# Substitutions in a nanobody against a bacterial truncated hemoglobin

The target is a bacterial group 1 truncated hemoglobin.

Target sequence: MAEQTLYERLGGTYGIGGAVDVLVDRLFANVSVNANEGVHAHHGDPANAPGYKFLVTAWTIEATGGPKCYPGQDMTKAHDQLAITSDQFDAVAFEIAATLNFLGVPGPEHREFMEIIESYRSQVVQA

Starting nanobody: QVQLQESGGGLVQPGGSLRLSCAASGTVFKYIDMGWYRQAPGKERELVASITMYGDTDYAESVEGRFTISRDNVKNTLYLQMNSLKPEDTAMYYCRDENDKSWGQGTQVTVSS

Structure prediction before any mutation:
């Protein structure tokens, strides 16, 4: 019996890409997420959506056990200028969890992915 | 492995109150939706109340106004405050992780004159 990675259980590259497509649109529309001025400058601008979808998709593929393909900065460096608070991290994390619910992601995959997201809190939160 | 442990059940007179607790572990509690269900002998298990990760609540019509669901994300605990209890509220009460579809073992509530 093969043990599948979370990457495989989320549908691999195409499944993750589809999920991230939905997530980023929801993040760009989320008022609470965009309350941070630095985040709003990047997330709130629709022109940034294609690049952000690519980076988040690549990051998610790698974080869930898929191919190493993420070309961006590590989470600490990517967020070090944004002064992200714990509440602001929560707003993004809640949108992620809600997107997984919307897409019908099963409980084990939902739990495992949110555990990964939570493990990055200390790298992202500065304030 | 999500683990759920209910407590707070017991025997109470009609019109009385009980508070049920459900302690959760094995999950990041604040990101999951939770529910309270009950099952009387010979009947199907039914939803009593639900609460989303955002705190939005919904209630079965038979308990609305009498029962209050709440959650404490610091203590990883789900609550059900049950007031104005009636004999028809007698049942085994279960909490459920709505994402994982995991159940607790249940706590008995008996409302008897």
């Amino acid at each position: 019996m093969a043990e599948q990675t979370l990457y495989e259980r989320l549908g691999g590259t195409y499944g993750i890409g589809g999920a991230v497509d939905v997530l980023v649109d929801r993040l760009f529309a989320n008022v609470s997420v965009n309350a941070n001025e630095g985040v709003h400058a990047h997330h709130g601008d629709p022109a940034n959506a294609p690049g952000y979808k690519f980076l988040v998709t690549a990051w998610t593929i790698e974080a869930t056990g898929g191919p190493k393909c993420y070309p961006g900065q590590d989470m600490t460096k990517a967020h070090d200028q944004l002064a992200i608070t714990s509440d602001q991290f929560d707003a993004v994390a809640f949108e992620i969890a809600a997107t997984l619910n919307f897409l019908g992601v099963p409980g084990p995959e939902h739990r495992e992915f949110m555990e990964i997201i939570e493990s990055y809190r200390s790298q992202v939160v500065q304030a | 492995q999500v683990q759920l442990q209910e407590s707070g059940g017991g025997l109470v007179q009609p019109g009385g109150s009980l508070r049920l607790s459900c302690a959760a572990s094995g999950t990041v509690f604040k990101y999951i939706d939770m529910g309270w269900y009950r099952q009387a002998p010979g009947k199907e298990r039914e939803l009593v109340a639900s609460i989303t990760m955002y705190g939005d609540t919904d209630y079965a019509e038979s308990v609305e106004g009498r029962f209050t669901i709440s959650r404490d994300n610091v203590k990883n605990t789900l609550y059900l405050q049950m007031n104005s209890l009636k004999p028809e509220d007698t049942a085994m009460y279960y909490c459920r992780d709505e994402n994982d579809k995991s159940w607790g073992q249940g706590t008995q509530v008996t409302v008897s004159s």

Every structure and binding outcome here is a computed prediction, and none comes from a measurement.

1. We begin with Y54F in CDR2, and predicted binding is improved over the starting design. The binder's Tyr54 rests against target Phe94 and Ala98 and hydrogen-bonds to the backbone of Phe94. Phenylalanine gives up that bond but keeps the packing, which suggests that this nonpolar patch has little use for a hydroxyl. This variant becomes the template, the best design so far, on which the next is built and against which it is judged.

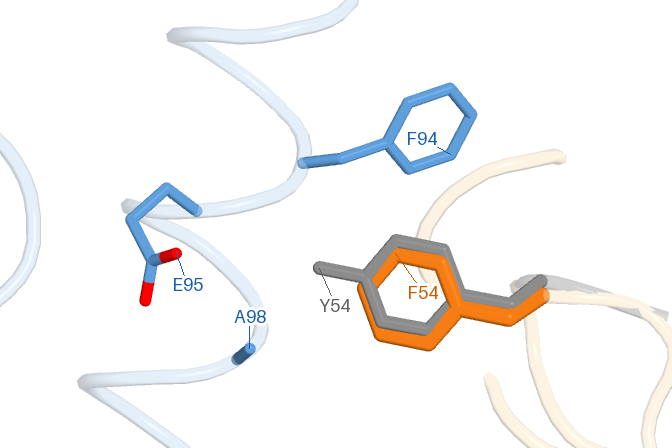
Y54F beside target Phe94, Glu95 and Ala98, with the old side chain in gray, the new one in orange and target residues in blue. Only one of the repeated predictions is pictured each time, with dashes for its possible hydrogen bonds; only those that persist from model to model count as bonds in the text.

2. Next is K30W/Y31M in CDR1, which greatly reduces predicted binding. In the template, Lys30 forms salt bridges with target Asp90 and Glu118. Its neighbor Tyr31 lies against target Ala93, Phe94, Ala97 and Met114 and hydrogen-bonds to Glu118. The variant has no reliable placement on the target. Losing the charge, the phenol ring or both could be responsible.

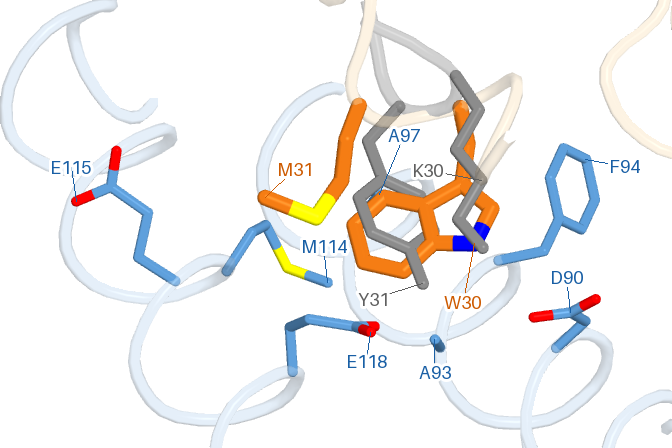
K30W/Y31M with target residues including Asp90, Phe94, Met114 and Glu118.

3. With D100T, in CDR3, predicted binding is sharply reduced. The binder's Asp100 pairs with target Arg111, whereas threonine is neutral, and the model no longer settles on a bound arrangement. Because this substitution comes alone, we can reasonably infer that a negative charge facing that arginine matters.

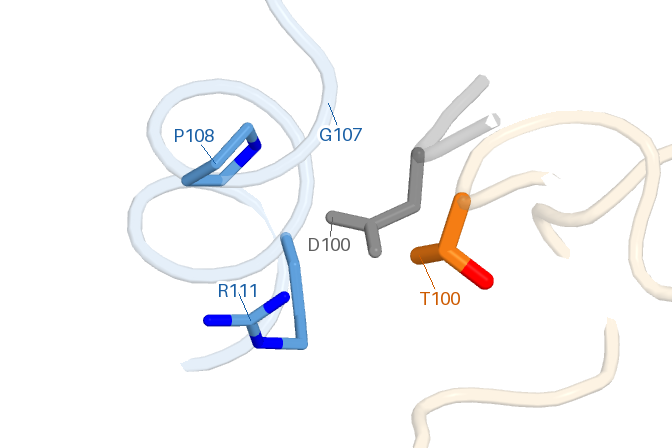
D100T near target Gly107, Pro108 and Arg111.

4. M53F/N99W changes CDR2 and CDR3 together, and the result is a large reduction in predicted binding. The template's Met53 lies across target Phe94, Ala97 and Ala98, while its Asn99 hydrogen-bonds to target Asn101. Both replacements are bulky aromatics that may be hard to accommodate, but without a dependable structure we cannot locate the trouble.

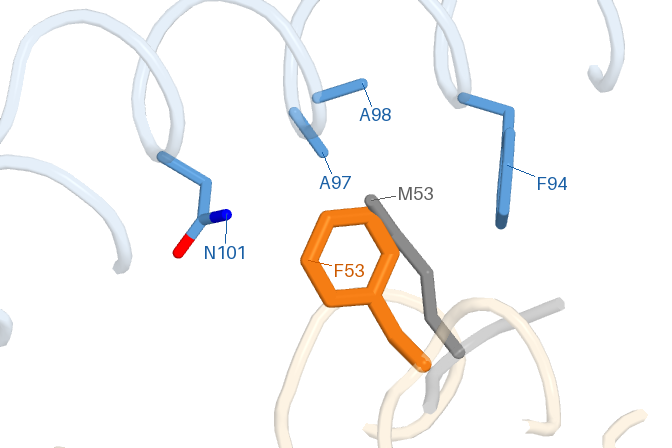
The M53F substitution with target Phe94, Ala97, Ala98 and Asn101.

5. Now take T27D/K30W: predicted binding is strongly reduced. The binder's Thr27 touches target Arg111, so an aspartate might seem a good match. At binder position 30, however, tryptophan cannot replace the salt bridges to target Asp90 and Glu118. How this variant docks is uncertain. Both variants containing K30W fare badly, which casts suspicion on it without isolating it.

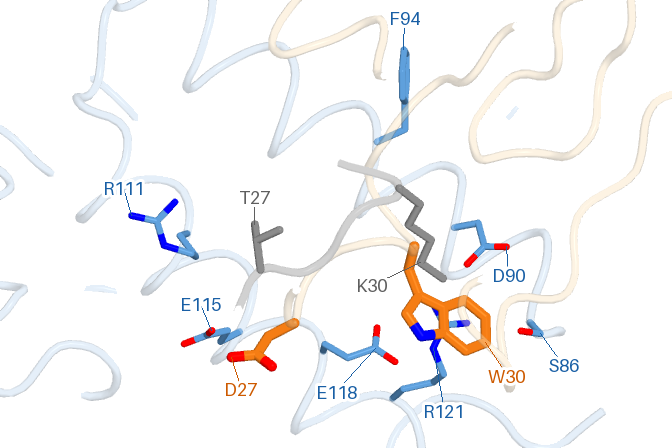
T27D/K30W with target residues including Asp90, Arg111, Glu118 and Arg121.

6. For F54R/N99Y, predicted binding is reduced. The binder's Arg54 gains a salt bridge to target Glu95 in place of the packing on Phe94 and Ala98. Its Tyr99 leans on target Asn101 and His110 and makes a backbone hydrogen bond with Gly107, but the hydrogen bond to Asn101 is gone. Binder Thr27 also loses its packing against target Arg111. The new contacts apparently do not repay the lost ones.

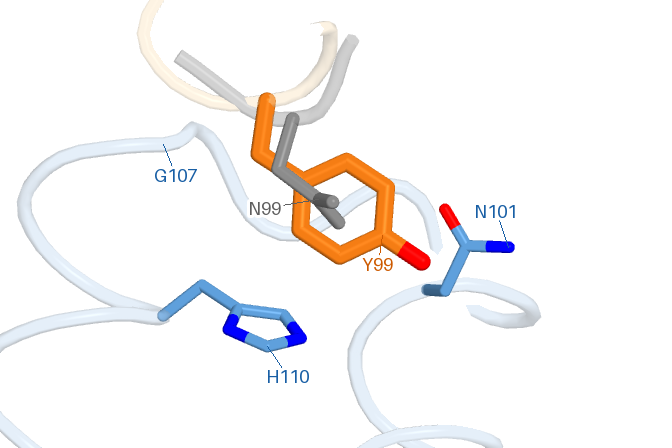
The N99Y substitution beside target Asn101, Gly107 and His110.

7. Y31M/D100M leaves predicted binding greatly reduced. Methionine offers neither the ring and hydroxyl that binder Tyr31 presents to target Phe94 and Glu118, nor the charge that binder Asp100 presents to target Arg111. No clear binding mode emerges. Given what we saw with D100T, removing the acid may be enough to explain this.

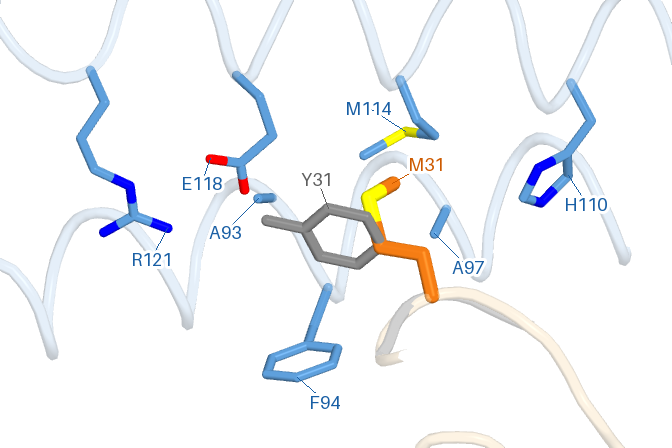
Y31M, with the variant laid onto the template's pose, among target residues including Phe94, Met114 and Glu118.

8. When F54D is made alone, predicted binding is again heavily reduced. The template's Phe54 covers target Phe94 and Ala98, and with aspartate there the model cannot place the nanobody with any certainty. A short, charged side chain is costly to strip of water and probably gains little from such a nonpolar surface.

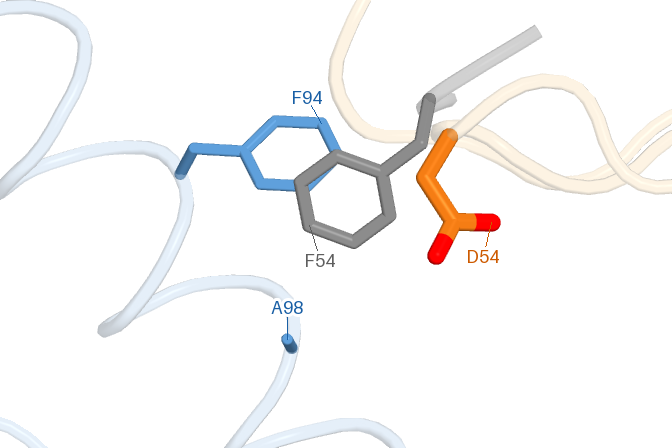
F54D facing target Phe94 and Ala98.

9. Here is M53F on its own, and it reduces predicted binding. The new ring reaches the same target residues as methionine: Phe94, Ala97 and Ala98. Elsewhere, though, binder Tyr31 stops packing against target Glu118, and binder Phe54 against target Phe94. The rigid ring seems to unsettle its neighbors, where flexible methionine can adapt to them.

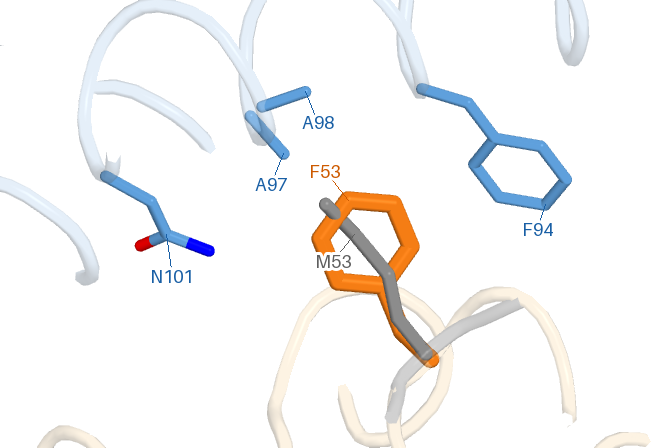
M53F against target Phe94, Ala97, Ala98 and Asn101.

10. Predicted binding for Y31M/F54M is much reduced. The binder's Tyr31 and Phe54 both meet target Phe94, and this variant, whose bound position is unresolved, removes both rings. Methionine is hydrophobic too, so flat aromatic shape, or the tyrosine's hydrogen bond to target Glu118, may be what is missing.

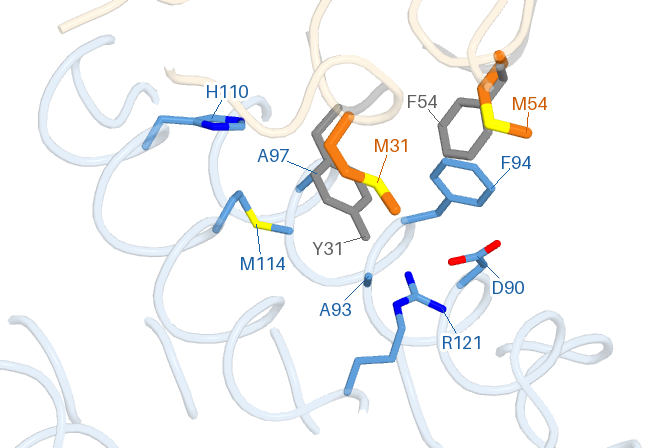
Y31M/F54M with target residues including Ala93, Phe94, Ala97 and Met114.

11. M34F/M53F brings a steep reduction in predicted binding. The binder's Met34, in CDR1, has no consistent contact with the target, while its Met53 sits on the patch around target Ala97. The model finds no trustworthy complex. Since M53F alone costs less, M34F appears to add harm. This position usually points into a nanobody's core, where a ring could disturb the support for the loop.

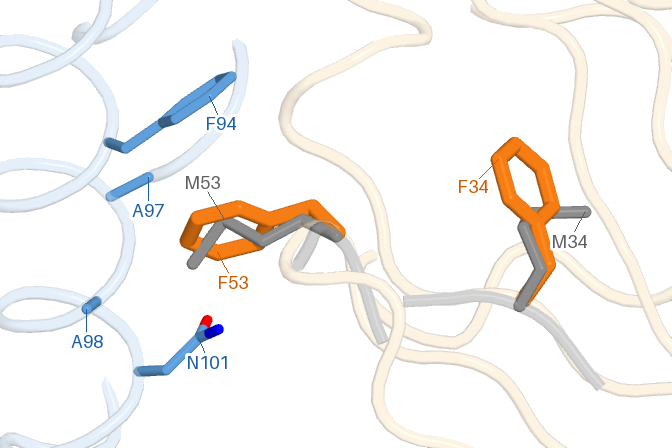
M34F/M53F with target Phe94, Ala97, Ala98 and Asn101.

12. We move to V28G/D33Y, both in CDR1, and predicted binding is severely reduced. The template's Val28 nestles against target Glu115 and Glu118, whereas its Asp33 only grazes target Asn101. Glycine removes the packing side chain and loosens the backbone, and tyrosine adds bulk at the edge of the site. Either could explain why the variant has no well-defined placement.

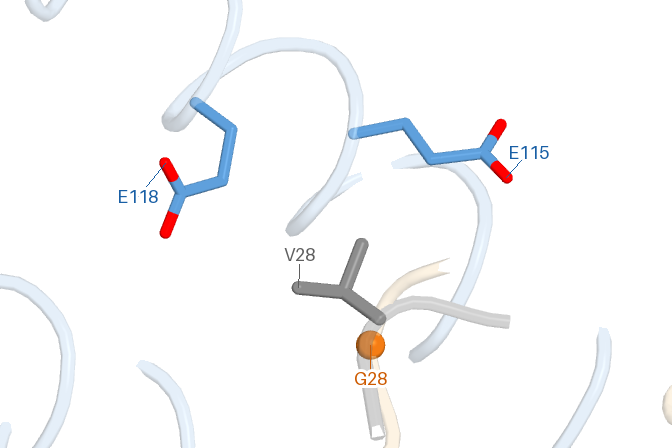
The V28G substitution near target Glu115 and Glu118.

13. With G26N/I32D, also in CDR1, predicted binding is improved. Binder Gly26 brushes target Arg111 and Glu115, and Asn26 brushes only Arg111. Binder Ile32 has no stable target contact, and Asp32 just reaches target His110. These faint contacts do not explain the gain. The loop may shift, since its Val28 now also packs against target Arg111 and Met114 while its Thr27 leaves Arg111. Both substitutions go forward into the new template.

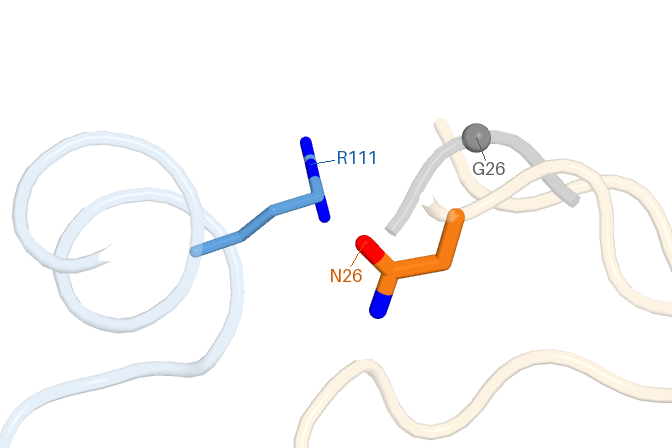
The G26N substitution beside target Arg111.

14. On that template, T27V/V28L greatly reduces predicted binding. The binder's Thr27 only skims target Glu115, but its Val28 fits among target Arg111, Met114, Glu115 and Glu118. Leucine is chemically similar yet longer, and may not fit the same space. That remains a guess, as the docking is uncertain and the neighboring residue changes too.

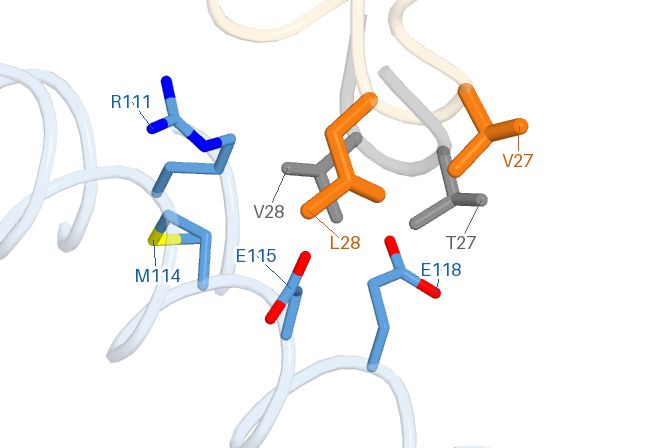
T27V/V28L with target Arg111, Met114, Glu115 and Glu118.

15. The single substitution N99A leaves predicted binding strongly reduced. Here we do have a modelled complex to inspect: binder Ala99 makes a backbone hydrogen bond with target Gly107, but the bond from Asn99 to target Asn101 has vanished. The tyrosine tried earlier also lacks that bond, so a compact amide partner for Asn101 appears valuable.

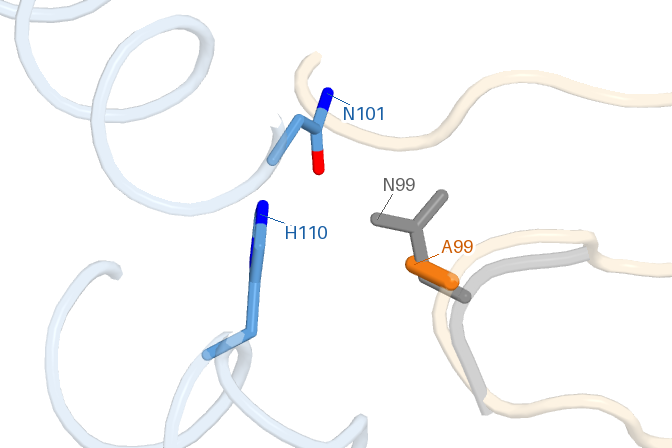
N99A near target Asn101 and His110.

16. For T27H/Y31V, the reduction in predicted binding is large. Histidine replaces a binder threonine that hardly meets target Glu115. Valine replaces the tyrosine that spans target Ala93, Phe94, Ala97 and Met114 and bonds to Glu118. The variant yields no reliable structure. Shortening this central residue is the likelier cause, though the pair does not separate the two effects.

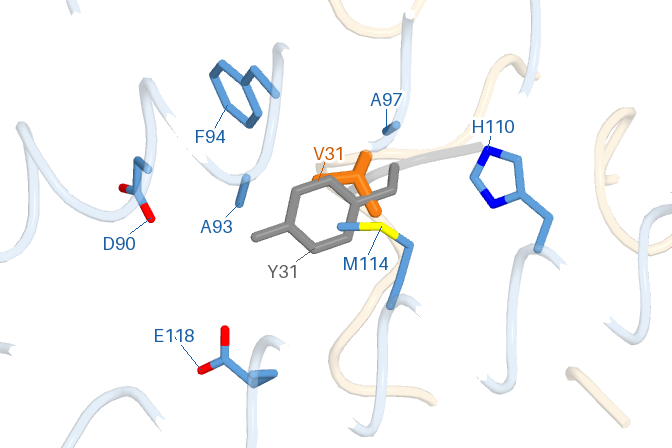
The Y31V substitution among target residues including Ala93, Phe94, Ala97, Met114 and Glu118.

17. Then comes N26Y/V28H, where predicted binding is sharply reduced. The binder's Asn26 is peripheral, lightly touching target Arg111, while its Val28 is closely surrounded by target Arg111, Met114, Glu115 and Glu118. The model leaves the variant's position unsettled. A larger, more polar histidine plausibly fits poorly in valine's place, although the tyrosine may contribute.

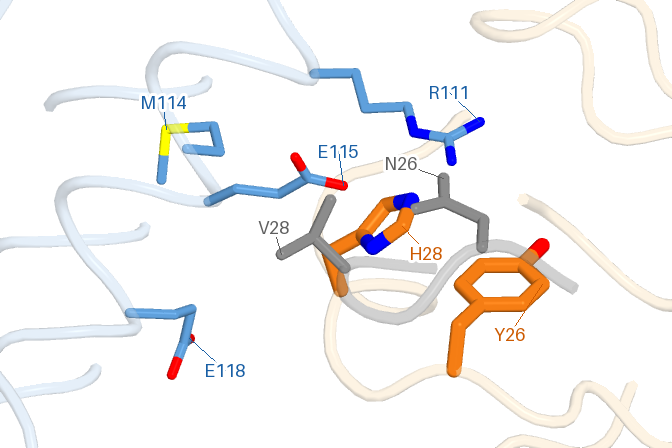
N26Y/V28H with target Arg111, Met114, Glu115 and Glu118.

18. Under K30F/F54P, predicted binding is greatly reduced. Removing binder Lys30 takes a positive charge away from target Arg121, which might help, but also forfeits the salt bridges to Asp90 and Glu118. Proline removes the ring lying on target Phe94 and Ala98 and constrains the CDR2 backbone. No convincing complex results, and either substitution could account for that.

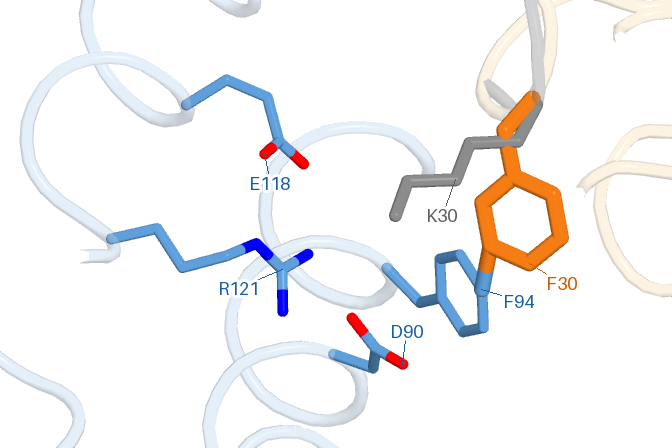
The K30F substitution with target Asp90, Phe94, Glu118 and Arg121.

19. Now consider T27P/D100E: predicted binding is improved. Binder Pro27 packs against target Glu115, which threonine only skimmed. Binder Glu100 keeps the salt bridge to target Arg111 and adds packing against that residue and Gly107. Proline may steady CDR1, and the longer acid may reach its partner more comfortably, but we cannot divide the credit. Both substitutions are kept.

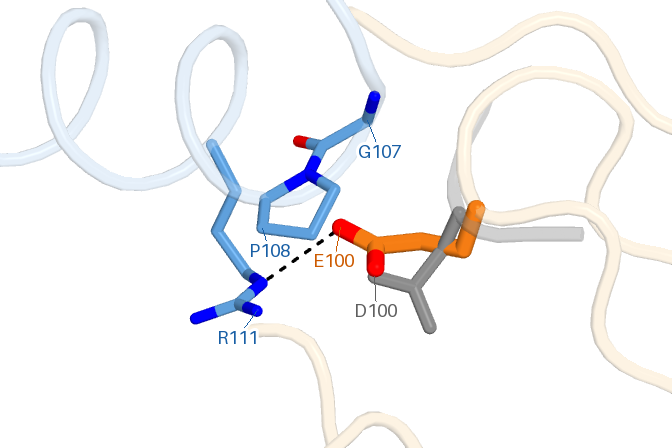
The D100E substitution beside target Gly107, Pro108 and Arg111.

That last variant is the best overall. It carries G26N/T27P/I32D/Y54F/D100E, its predicted binding is greatly improved over the start, and its modelled interface is well defined.

Final nanobody: QVQLQESGGGLVQPGGSLRLSCAASNPVFKYDDMGWYRQAPGKERELVASITMFGDTDYAESVEGRFTISRDNVKNTLYLQMNSLKPEDTAMYYCRDENEKSWGQGTQVTVSS

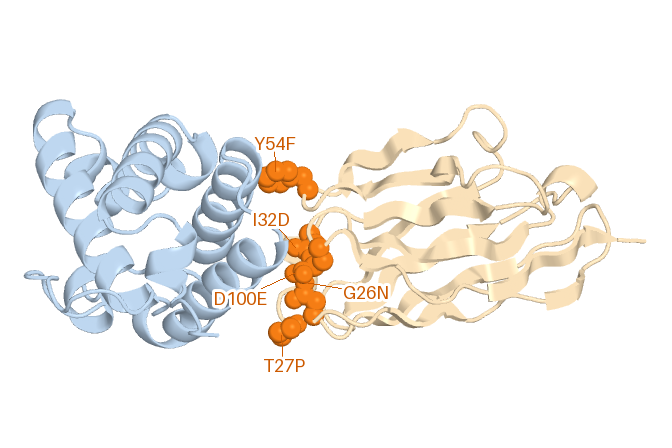
The final complex, with the target in pale blue, the binder in pale orange and the side chains that differ from the start as orange spheres.

So what does this target want from a binder? The predictions favor nonpolar cover for the helical surface around target Phe94, Ala97, Ala98 and Met114. The binder supplies this with flexible Met53, aromatic Phe54, and Tyr31, which also hydrogen-bonds to target Glu118. Beside them, compact Val28 fills the space between target Arg111 and Glu118.

Around that patch, the predictions favor matched polar partners: binder Lys30 for target Glu118, binder Asn99 for target Asn101, and an acid at binder position 100 for target Arg111. In the binder, Glu100 is favored together with Pro27, and Asn26 together with Asp32. The case for Val28, Lys30 and Tyr31 likewise rests on paired substitutions, so their individual weights are less certain.

The predictions argue against neutralizing binder position 100, trimming the amide at 99, putting a charge at 54 or placing a rigid ring at 53. They also counsel caution about resizing Val28, replacing Lys30 or Tyr31, or adding bulk at position 34. The favored designs keep the chemistry of the central contacts and make modest adjustments in and around them.